The starting design was a 72-residue minibinder containing both helix and strand, and the model could not place it on its target with any confidence. That target was a HicB family antitoxin from a type II toxin-antitoxin system of Aerococcus. Every structure and every effect on binding described here came from a model's predictions, and none was measured.

Target sequence: MKKSYPALFYFDKEFDGYFISFPDLNDGATQGESISDALYMASEYLGIVLGDALESNKKIPQPSNINDLSLVENYPYKEDINWQDDYDMEKSFISMVVTDVSEYLNLDELVDVTVSIPVWAESLAEGDGFDLSKLLTEAISNKHSNI

Starting binder sequence: MRIIKDPRLLQRVLTKELMRELGMTLLGQYPDGDDTIAFAEKDGYRYKLRLRQISDAEIPDREPEILSIRRR

Each mutant was built on, and compared with, the best design up to that point, called the template. All mutations were in the binder.

## Mutant 1: K16T/L27E

The K16T/L27E mutant showed poorer predicted binding. It removed a positive charge from the binder's first helix and put an acid in place of a leucine on its first strand. Neither design had a reliable pose, so no contact could account for the loss. The starting design remained the template.

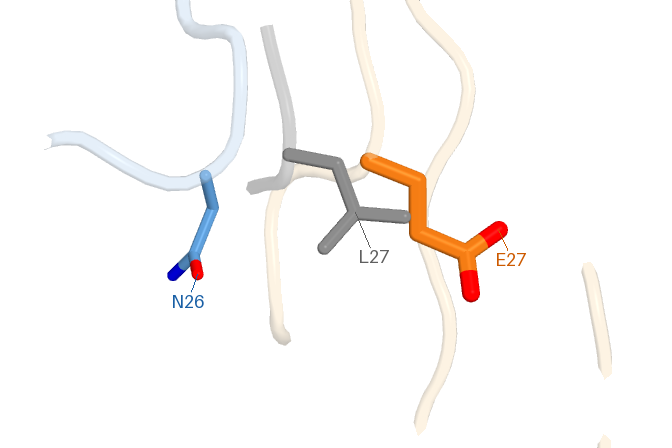
L27E near target N26, with the old binder laid onto the new pose, the old side chain in gray, the new one in orange and the target residue in blue. Dashes in these pictures mark polar contacts in a single prediction; some don't hold up in repeat predictions, and the text doesn't count them.

## Mutant 2: L27A/F39L

Judged against the template, the L27A/F39L mutant's predicted hold on the target was looser. Both mutations shrank hydrophobic side chains, on the binder's first and second strands respectively. Its placement stayed uncertain, leaving the decline unexplained, and the pair was dropped.

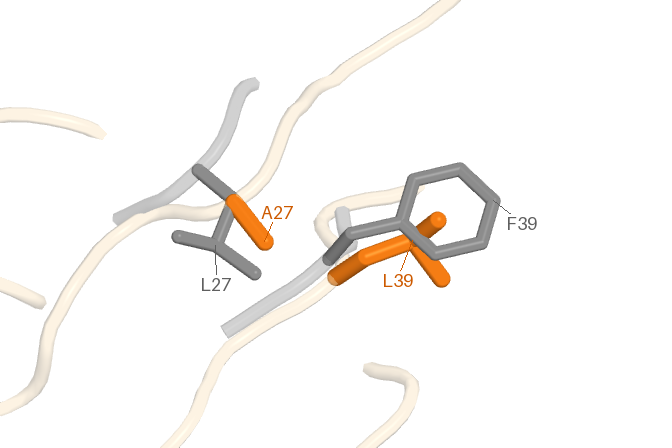
L27A and F39L, with the old binder laid onto the new pose and no target residue near enough to draw.

## Mutant 3: R2Y/R70L

The computed outcome of R2Y/R70L was a loss of binding. Arginines in a loop near the binder's N-terminus and on its fourth strand gave way to uncharged, more hydrophobic residues. There were no trustworthy contacts to compare before or after, and neither mutation was kept.

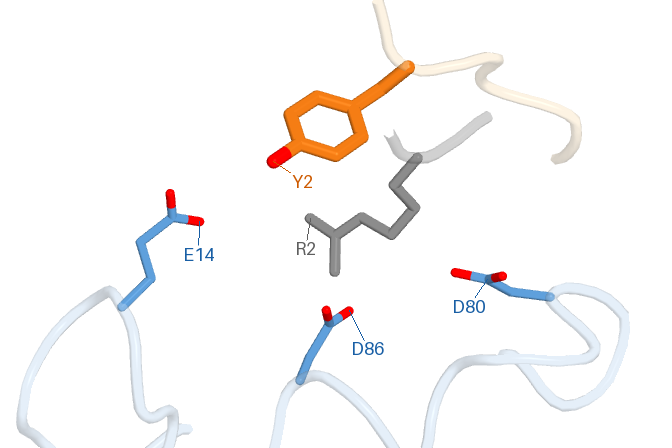
R2Y with target E14, D80 and D86.

## Mutant 4: D6N/Q29I

Carrying D6N/Q29I, the design was predicted to be a weaker binder than the template. D6N neutralized a loop acid while preserving its shape, and Q29I put a branched hydrocarbon on the first strand. The binder still found no definite position, so the cause was unclear, and the template stood.

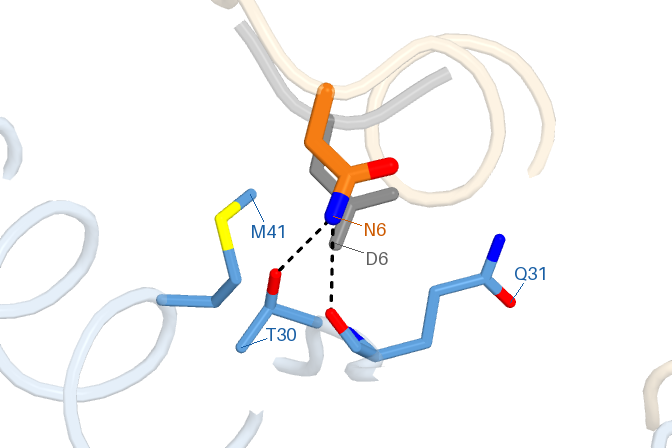
D6N with target T30, Q31 and M41, the old binder laid onto the new pose.

## Mutant 5: D6Q/L27K

In this model, D6Q/L27K appeared to leave the binder far better at binding the target. A well-defined pose emerged for the first time. On the binder's first strand, K27 made a backbone hydrogen bond to target T30, lay against target E44 and I48, and formed a salt bridge with that glutamate. In the loop, binder Q6 rested on target E79.

Lysine plausibly suited this site because its hydrocarbon stem could cover the isoleucine while its charged tip met the acid, a combination that leucine, alanine and glutamate could not offer. The mutations arrived together, however, so neither could be credited alone. This mutant became the template.

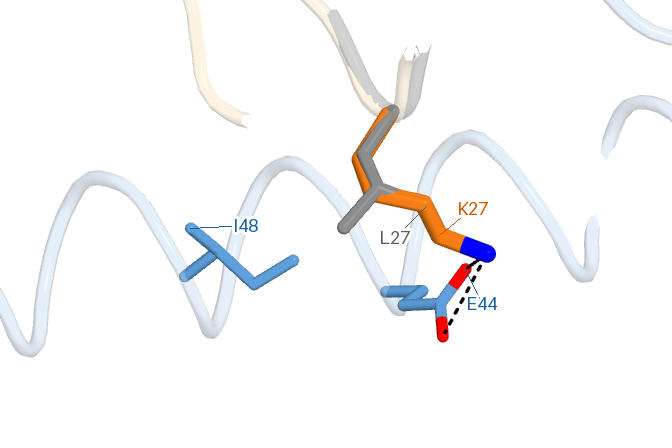
L27K with target E44 and I48.

## Mutant 6: K5H/P31A

The K5H/P31A mutant showed far poorer binding in the prediction and was discarded. Binder loop position 5 had no lasting contact as either lysine or histidine. On the first strand, binder P31 had made a backbone hydrogen bond to target N26, which alanine only grazed. Elsewhere, binder K16 lost its hold on target Q31, and binder R70 came off target N106. Proline's rigid ring may have held the backbone in a useful shape, though K5H could not be excluded as a cause.

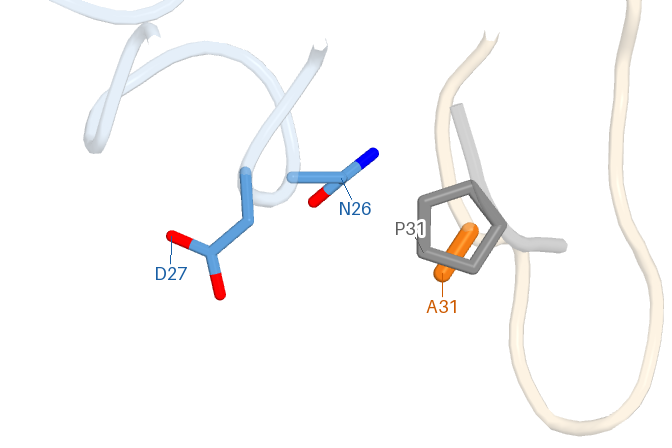
P31A with target N26 and D27.

## Mutant 7: K48R/R70S

Relative to the template, the modelled grip of K48R/R70S was looser, and it was not kept. On the binder's third strand, R48 preserved the lysine's packing and salt bridge with target D52. On the fourth, serine gave up everything binder R70 had provided: a salt bridge with target E55, a hydrogen bond to the backbone of target Y104 and packing against target N106. Losing that long, charged side chain was the likelier cause.

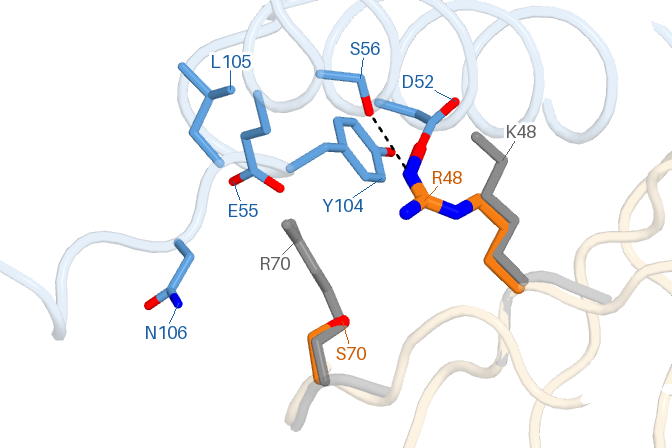
K48R and R70S with target D52, E55, S56, Y104, L105 and N106.

## Mutant 8: Q29I/P31R

The predicted outcome of Q29I/P31R was a large loss of binding. In the template, binder Q29 paired backbone to backbone with target A29, and binder P31 bonded to target N26. The mutant could no longer be placed reliably. The changes may have disturbed the pairing between binder and target strands, but their shares could not be separated. Both were dropped.

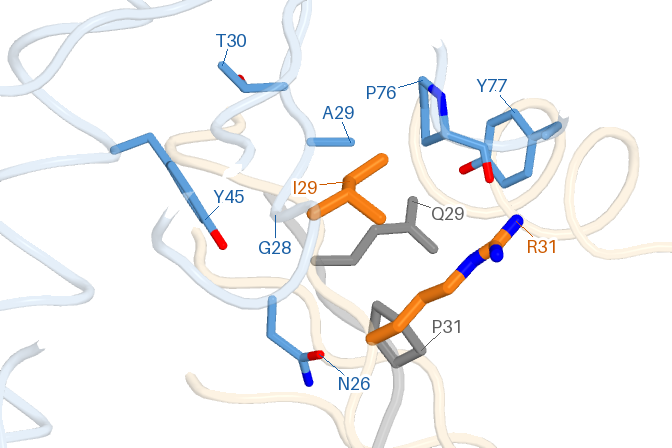
Q29I and P31R, with the mutant laid onto the earlier design's pose among target residues including N26, A29, Y45 and Y77.

## Mutant 9: K5V/Q29M

With K5V/Q29M, the design was expected to bind about as well as the template. Binder M29 retained the backbone pairing with target A29 and added a backbone hydrogen bond to target Y45. Binder V5 reached target D80, where lysine had made no stable contact, and binder R2 met target D86, while binder K16 stopped packing against target Q31.

Position 29 worked through its main chain, which may explain why another flexible, unbranched side chain was tolerated. With no net gain, the template was unchanged.

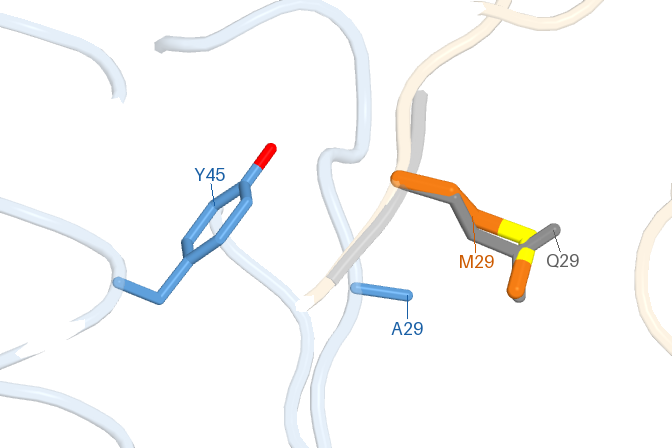
Q29M with target A29 and Y45.

## Mutant 10: L9F/R12K

In the model, L9F/R12K seemed to leave the binder worse at binding. Both sites lay on its first helix. Binder L9 had leaned on target Y77, whereas phenylalanine merely brushed target D12. Lysine at binder position 12 still touched target F19 but lacked the arginine's hydrogen bond to target Y77. Each mutation thus removed a link to the same tyrosine, a reasonable explanation for the decline, and neither was retained.

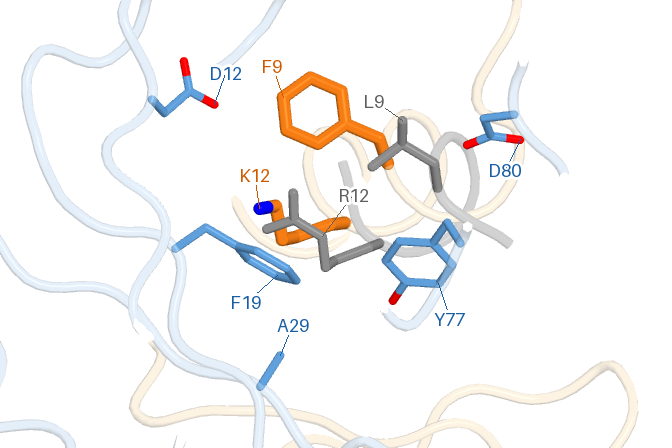
R12K and L9F with target D12, F19, A29, Y77 and D80.

## Mutant 11: G28H/K48R

The G28H/K48R mutant showed much poorer computed binding and was set aside. On the first strand, binder G28 had skimmed target A29, T30 and Y45, while binder K48 had paired with target D52. After mutation there was no dependable pose. Because K48R had kept its salt bridge in mutant 7, suspicion fell on the histidine, whose ring may have crowded a place where glycine allowed a close approach.

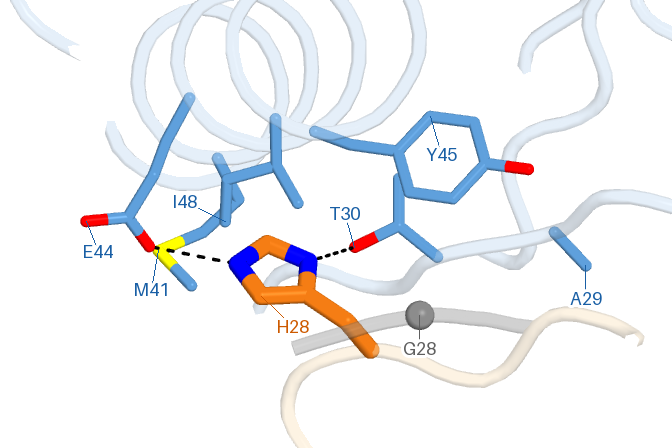
G28H with target A29, T30, M41, E44, Y45 and I48.

## Mutant 12: Q6D/P64L

Judged against the template, the Q6D/P64L mutant's predicted hold was firmer. Binder Q6 had touched only target E79. The restored aspartate nestled against target Y77, E79 and D80 and hydrogen-bonded to the backbone of target K78 and E79. Binder L9 also gained target D80 and binder F39 gained target V49, although binder K16 lost its packing against target Q31.

A short carboxylate is a good acceptor for backbone amides, which may have outweighed repulsion from target E79. Binder position 64, on the fourth strand, made no persistent contact before or after, but replacing its proline could have helped indirectly. Both mutations were carried into the new template.

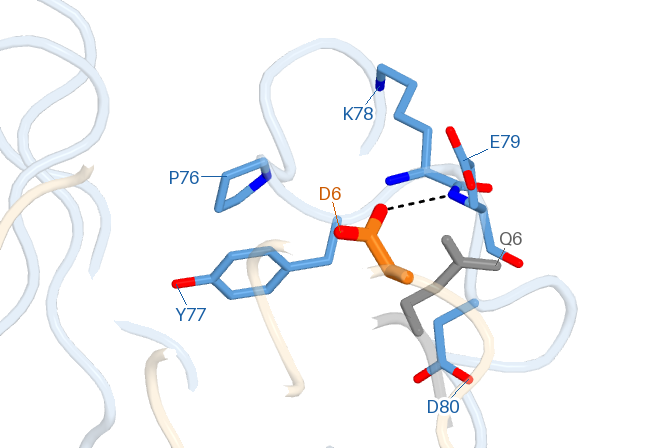
Q6D with target P76, Y77, K78, E79 and D80.

## Mutant 13: L9H/G28W

The modelled outcome of L9H/G28W was a large loss of binding, so it was not adopted. Binder H9 kept the leucine's contacts with target Y77 and D80 and added a hydrogen bond to the latter. Binder W28 pressed against target E44, Y45 and I48, where glycine had hardly met the surface.

The pose shifted, however. The binder's N-terminus picked up target W83, D85 and D86, but binder R12 left target F19, and binder K16 and K27 lost their respective hydrogen bonds to target Q31 and T30. As with histidine, bulk at position 28 probably pushed the binder out of its seat.

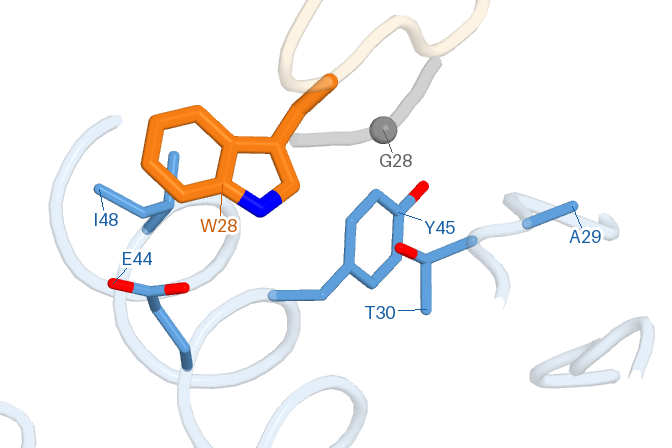
G28W with target A29, T30, E44, Y45 and I48.

## Mutant 14: L9E/K16E

Carrying L9E/K16E, the binder was predicted to be little different from the template, which stayed in place. Binder E9 still lay on target Y77, but it no longer packed against target D80 and brought a like charge near it. Binder E16 lost the lysine's hydrogen bond to target Q31 and scarcely reached that residue. New contacts may have compensated: binder R2 formed a salt bridge with target D12, and binder K5 and P7 settled on target D80 and E79, respectively.

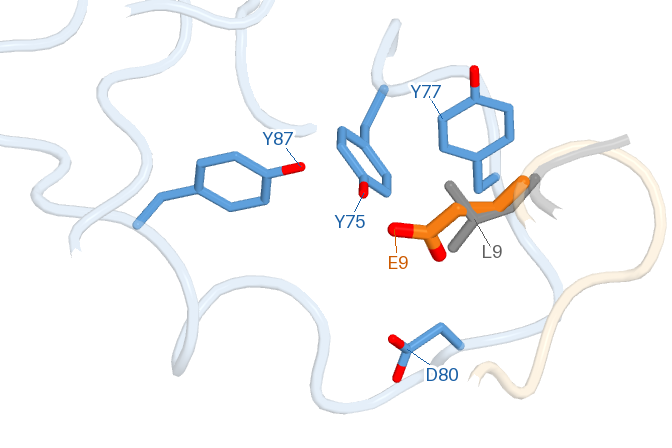
L9E with target Y75, Y77, D80 and Y87.

## Mutant 15: D6M/R12I

As modelled, D6M/R12I appeared to make the binder worse at binding, and it was rejected. Methionine kept none of binder D6's contacts with the target loop from Y77 to D80. Binder I12 still packed against target F19 and Y77, but without the arginine's hydrogen bond to the tyrosine or its contact with target A29. The salt bridge from binder R8 to target D27 also disappeared, as did the contact of binder F39 with target V49. Hydrophobic side chains seemed poor substitutes for hydrogen-bonding groups in this patch.

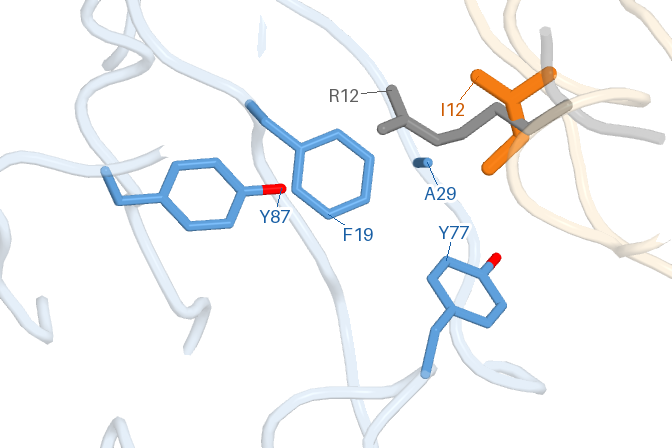
R12I with target F19, A29, Y77 and Y87.

## Mutant 16: Y30W/F39D

Compared with the template, Y30W/F39D had a far looser predicted hold. Binder Y30, on the first strand, had rested on target V49, and binder F39, on the second, had covered target I48, V49 and D52. The mutant had no credible pose and was not kept. Aspartate would have put a charge against hydrophobic residues and beside another acid, and tryptophan may have been too large, but neither effect was isolated.

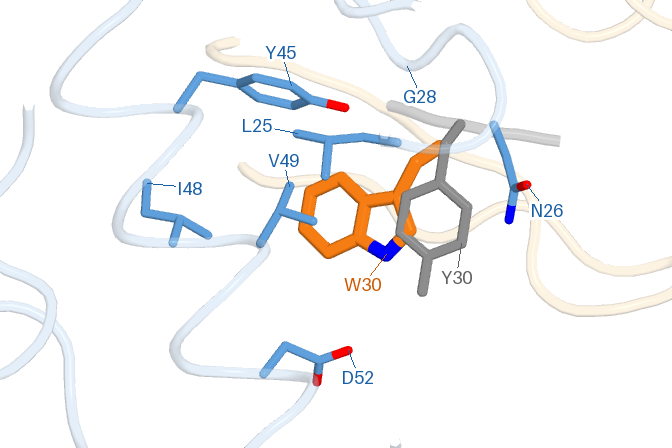
Y30W with target residues including L25, Y45, I48, V49 and D52.

## The best design and what the target favored

The best design was mutant 12, which had a confident interface and was predicted to bind far better than the start. Since position 6 had returned to aspartate, its net change was just L27K/P64L.

Final binder sequence: MRIIKDPRLLQRVLTKELMRELGMTLKGQYPDGDDTIAFAEKDGYRYKLRLRQISDAEIPDRELEILSIRRR

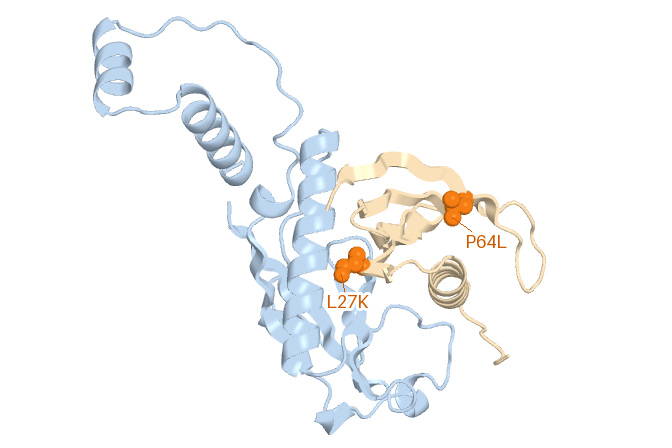
The whole final complex, with the target in pale blue, the binder in pale orange and the side chains that differ from the start as orange spheres.

The predictions favored a binder whose first strand, from position 27 to 31, made backbone hydrogen bonds along target N26, A29 and T30. The mutations came in pairs, so preferences at single positions remain inferences. On that strand, they pointed to a long, positive side chain at 27 for target E44 and I48, glycine at 28 and proline at 31, while 29 accepted glutamine or methionine.

Against the target helix, the favored binder offered aromatic Y30 and F39 to the hydrophobic patch of target I48 and V49, and positive K48 and R70 to target D52 and E55. Near the target loop, it used a short hydrogen-bond acceptor at 6, leucine at 9, and arginines at 8 and 12 to engage target D27 and Y77. Binder K16 seemed less essential, as glutamates at 9 and 16 were tolerated together.

The predictions argued against bulk at binder position 28, replacing the proline at 31, shortening the arginine at 70, making 6 and 12 hydrophobic, or combining a larger ring at 30 with an acid at 39. Extra contacts did not pay when they came with a shift in pose that broke existing hydrogen bonds.